Scientist: What surface does the binder cover on this target, a bacterial MPN domain-containing protein?

Colleague: A stretch of helix, the strands beside it and several surrounding loops, with a nonpolar middle and charged edges. The binder is a 67-residue minibinder that lays two helices across it. Every structure and effect here is a prediction, with no binding measurements behind it.

Scientist: Here is the target: MRITIQKSEFEKIYNYALLQLPDEACGLIAGYDKEDGSREIRKVYLLTNTDHTNEHFSIDPREQLQAVREMRAEGLKPLGNWHSHPETPSRPSEEDKRLANDPNASYLILSLEEKEKPVLNAFHVESVNGDKVVRKEELVIVQEVENG

And the starting binder: MMTKEERIEIIDELIIRVMSEVYEKFEKAKDNLTEEQRRIFRNNFQSMFMILMSRAFDIVEEEEEEQ

Co-folded model of the target and the binder:
Amino acid sequence: MRITIQKSEFEKIYNYALLQLPDEACGLIAGYDKEDGSREIRKVYLLTNTDHTNEHFSIDPREQLQAVREMRAEGLKPLGNWHSHPETPSRPSEEDKRLANDPNASYLILSLEEKEKPVLNAFHVESVNGDKVVRKEELVIVQEVENG
Amino acid sequence: MMTKEERIEIIDELIIRVMSEVYEKFEKAKDNLTEEQRRIFRNNFQSMFMILMSRAFDIVEEEEEEQ
Repeated sequence: MRITIQKSEFEKIYNYALLQLPDEACGLIAGYDKEDGSREIRKVYLLTNTDHTNEHFSIDPREQLQAVREMRAEGLKPLGNWHSHPETPSRPSEEDKRLANDPNASYLILSLEEKEKPVLNAFHVESVNGDKVVRKEELVIVQEVENG
Repeated sequence: MMTKEERIEIIDELIIRVMSEVYEKFEKAKDNLTEEQRRIFRNNFQSMFMILMSRAFDIVEEEEEEQ
């Protein structure tokens, strides 16, 4: 799947993740599935990691409730979540795979392993006969999208 | 006859209301849970809520295409 994200939204994730160090940062993503089979991320939501650790994350349910109301007010489809890895590469850990329960969600992981060279990747996670199978998708950071 | 926007709003408000009630029940019971159980709940709550809202979005789109 080809997935696009506006550069301004990528920068929000990057700057927020830097501010949350040494903890993992996290949040939600919303946008549209397009007729050509691509996915457009139009807005990211910067939420609180209630675990307060550099090793895993949990999104605060109260913040998620508010974010979903905002998605609705803007006509945006929920697409998945994102989180950061302060010291590891942009790929799902074993715990990330174990907790990934939605095969249609995009899971974005931002690596700050090299703080000045952030790496953002998108993944889908499926269960096949009880095993989690990860697929890395083509993520493209684009300039501002002019669709009204 | 209900518009697409009216159907979306009704479905969304129902889902948000139900998920809010699920969260309130969790908050009242959470002291009886281990920290690991609370983490699992928060993760499953997050993904279930996103699945429901995303699926509701798709169902309304599918109905529009059939008309």

What does M53I do, in the binder's second helix?

Colleague: The modelled interaction gets weaker. Methionine lies against target V68 and R72, and its backbone hydrogen-bonds to R72. Isoleucine keeps V68 and picks up P78 but loses R72, perhaps because it is shorter and branched. The starting sequence remains our working design.

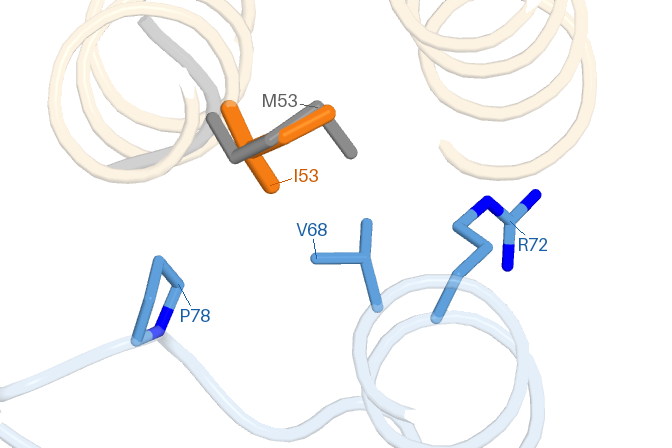
M53I with target V68, R72 and P78, showing the old side chain in gray, the new in orange and target residues in blue. Dashes in these pictures mark polar contacts in a single prediction; only those that persist from model to model count as bonds in the text.

Scientist: And Q46M, in the same helix?

Colleague: Predicted binding is about level, so glutamine stays. Both residues fit against target L28, I59 and Q64. Methionine trades a hydrogen bond to target N81 for packing against it, suggesting that filling this space matters more than polarity.

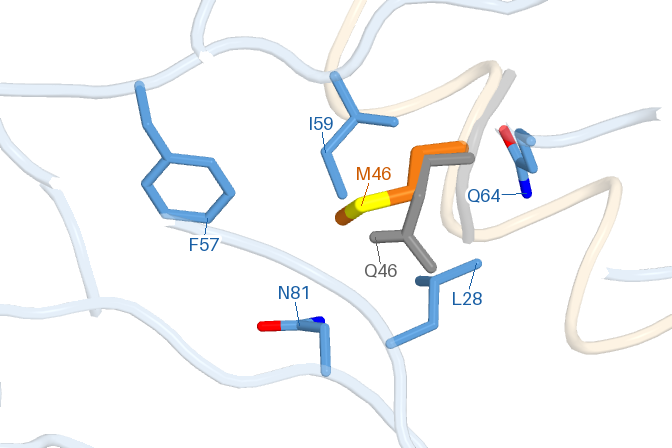
Q46M beside target L28, F57, I59, Q64 and N81.

Scientist: How about M50Y?

Colleague: That variant is expected to be a weaker binder. Methionine nestles among target L28, P78 and G80. Tyrosine reaches further, to D102 and A105, and hydrogen-bonds to the L79 backbone, but loses L28. Binder N43 and N44 also lose their hydrogen bonds to the target.

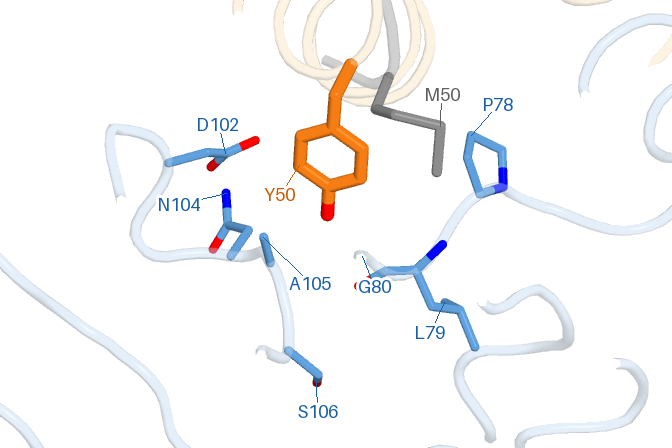
M50Y with target P78, L79, G80, D102 and A105.

Scientist: And another aromatic there, M50W?

Colleague: The modelled interaction weakens here too, although tryptophan keeps L28 and hydrogen-bonds to target D102. Both rings cost the same asparagine bonds and pull binder Q46 off L28. I infer that their bulk disturbs the neighbors, where flexible methionine fits. We keep M50.

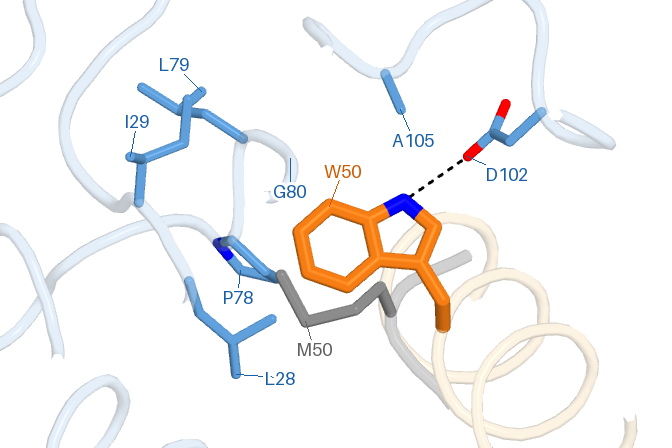
M50W among target L28, P78, L79, G80 and D102.

Scientist: What happens with I16A, in the first helix?

Colleague: We would expect a weaker binder. Isoleucine rests on target R69, whereas alanine only grazes R69 and L65. The small side chain probably leaves this patch of helix uncovered, so it is not kept.

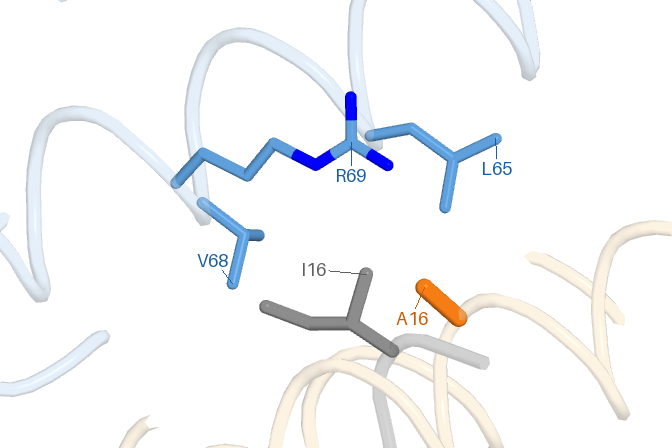
I16A facing target L65, V68 and R69.

Scientist: What about D12S, one turn away?

Colleague: The modelled interaction gets much stronger, and this becomes the working design. Serine still touches target R72 but gives up aspartate's salt bridge, so the local contacts don't explain the gain. Elsewhere, binder Y23 gains target L65 and binder R42 gains target T50, while several hydrogen bonds vanish. The binder may be settling slightly differently.

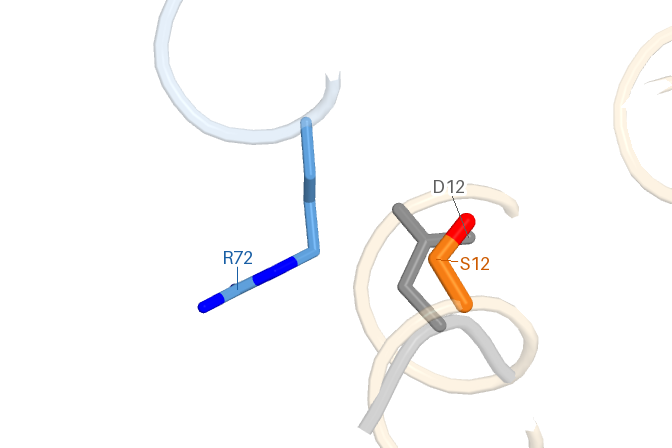
D12S next to target R72.

Scientist: With S12 in place, what does R42N do?

Colleague: It is expected to be a far weaker binder, so arginine stays. R42 hydrogen-bonds to target T50, forms a salt bridge with D51 and leans on P61. Short, neutral asparagine retains only P61, apparently unable to reach the loop.

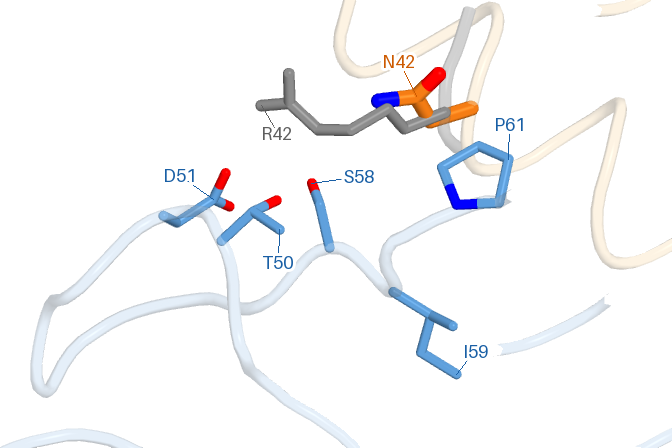
R42N with target T50, D51 and P61.

Scientist: And S47E?

Colleague: The predicted strength hardly moves. Serine just brushes target N101, while glutamate hydrogen-bonds to Y107 and the backbone of N101 and D102. The cost of stripping water from a charged group may cancel those bonds. We stay with serine.

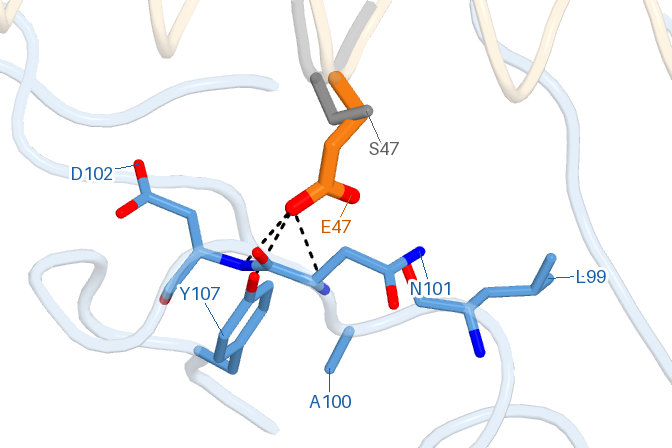
S47E near target N101, D102 and Y107.

Scientist: How does F57Y fare on the binder?

Colleague: The modelled interaction is much the same, and the change is not kept. Phenylalanine covers target L76, K77 and P78, and tyrosine only K77, while binder M53 gains contact with target R72. Either ring seems acceptable at this edge.

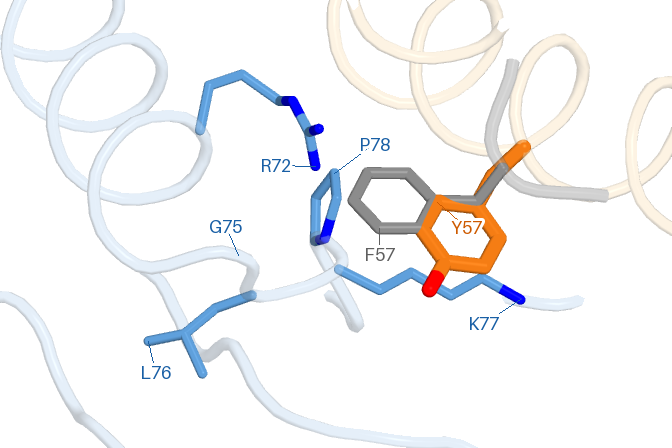
Binder F57Y beside target L76, K77 and P78.

Scientist: What about F45H?

Colleague: Expect a weaker binder from that one. Phenylalanine sits against target P61, a nonpolar ring that suits it. The smaller, more polar histidine loses P61 and scarcely meets Q64. Polar contacts gained elsewhere apparently don't compensate, so F45 stays.

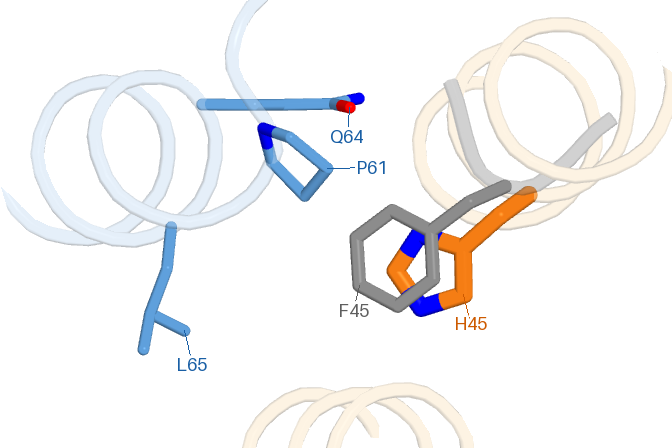
F45H with target P61 and Q64.

Scientist: And I51F?

Colleague: It makes no real difference to predicted binding. Both side chains rest on target D102, whose charged group probably offers little to a larger nonpolar surface. Isoleucine remains.

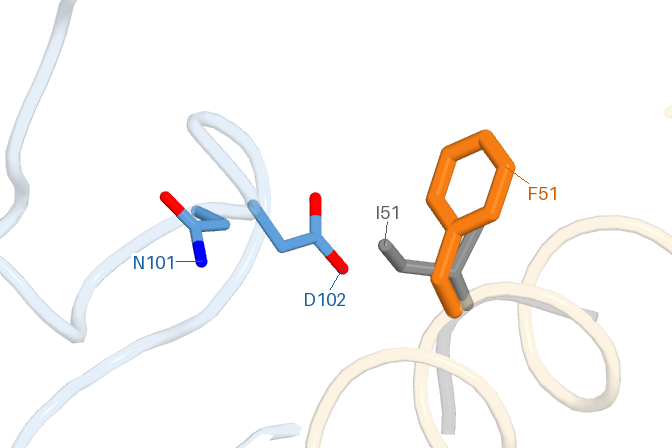
I51F near target N101 and D102.

Scientist: What does S54E do?

Colleague: The modelled interaction holds steady. Serine makes only glancing contact with target K77 and P78. Glutamate brings a negative charge near target D102, with no evident penalty, perhaps because water screens it. We leave serine there.

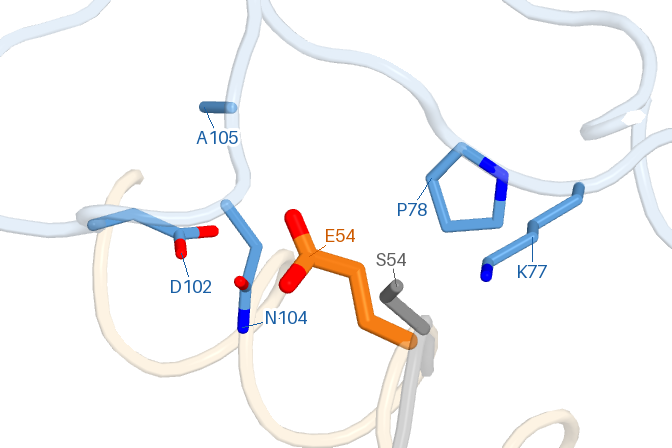
S54E with target K77, P78 and D102.

Scientist: How about R39K, which keeps the charge?

Colleague: The modelled interaction becomes weaker. Arginine lies against target D51 and H56 and forms a salt bridge with E95. Lysine only skims D51, and binder R42 loses its own bridge to that residue. Arginine's reach and broad, flat tip seem to matter, so it stays.

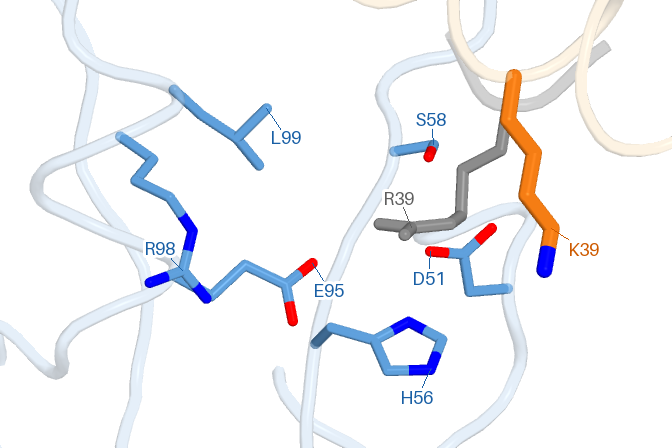
R39K among target D51, H56, E95 and R98.

Scientist: And next door, I40E?

Colleague: This variant is expected to be a stronger binder, and it becomes the working design. Isoleucine has no lasting contact with the target. Glutamate forms a salt bridge with target R98, which plausibly outweighs having target E95 nearby. Binder R39 also gains a hydrogen bond to target H56.

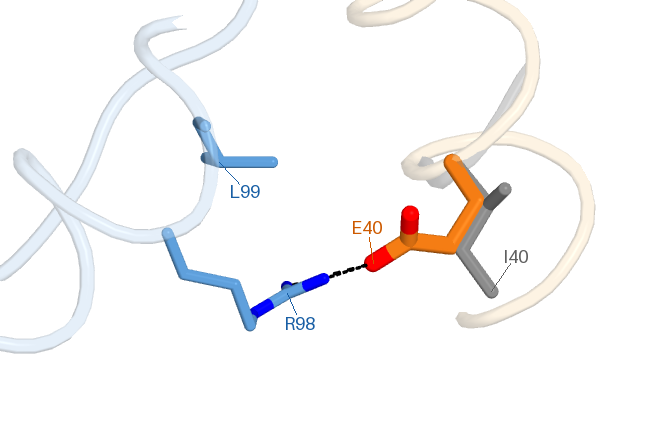
I40E beside target R98 and L99.

Scientist: With S12 and E40 together, what about R42K?

Colleague: Predicted binding is essentially unchanged, and we keep arginine. Lysine loses the salt bridge to target D51 but hydrogen-bonds to T50 and lies along S58 and P61. Set against asparagine, this suggests that a long, positive side chain is enough, even without that bridge.

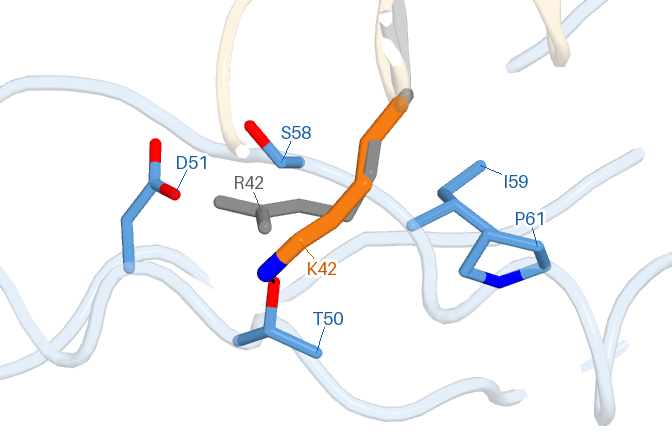
R42K with target T50, D51, S58 and P61.

Scientist: And I16F?

Colleague: The modelled interaction gets stronger, so this change is carried forward. Isoleucine by now touches target V68, R69 and R72. Phenylalanine keeps those and adds L65, while binder M53 gains R72. Together with the alanine result, this suggests the patch rewards broad nonpolar cover.

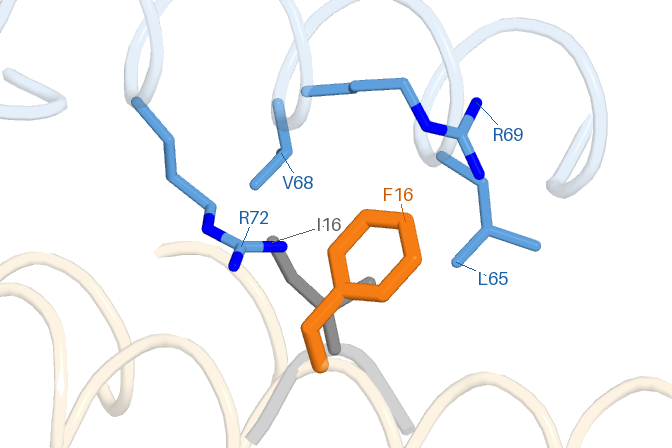
I16F against target L65, V68, R69 and R72.

Scientist: Which design comes out best overall?

Colleague: D12S/I16F/I40E, expected to be a much stronger binder than the start, with a confidently predicted interface. Its sequence is: MMTKEERIEIISELIFRVMSEVYEKFEKAKDNLTEEQRREFRNNFQSMFMILMSRAFDIVEEEEEEQ

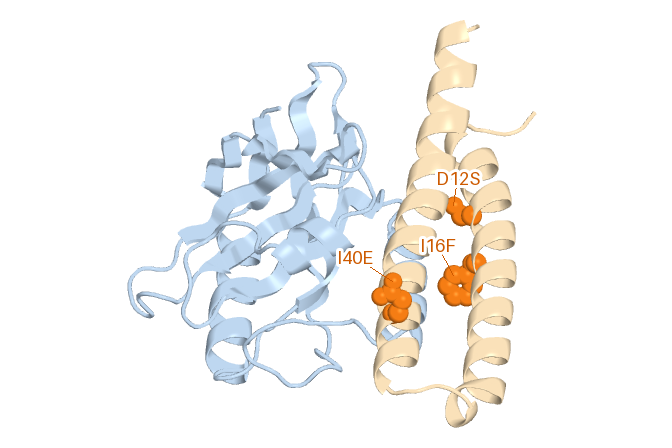
The final complex, with the target in pale blue, the binder in pale orange and the changed side chains as orange spheres.

Scientist: So what does this target want from a binder?

Colleague: The predictions favor nonpolar cover along the target helix from P61 to R72, with phenylalanine at binder positions 16 and 45 and methionine at 53. Binder Y23 and F49 also lie there, though neither is varied. Toward the strands, they favor flexible methionine at 50, and glutamine or methionine at 46.

At the charged edge, they favor arginine at 39, glutamate at 40 opposite target R98, and arginine or lysine at 42. Serine is preferred to aspartate at 12, for unclear reasons. Binder positions 47, 51, 54 and 57 tolerate the changes tried.

They argue against short side chains at 16 and 42, lysine at 39, histidine at 45, large rings at 50 and isoleucine at 53. An extra hydrogen bond or salt bridge does not by itself promise a stronger modelled interaction.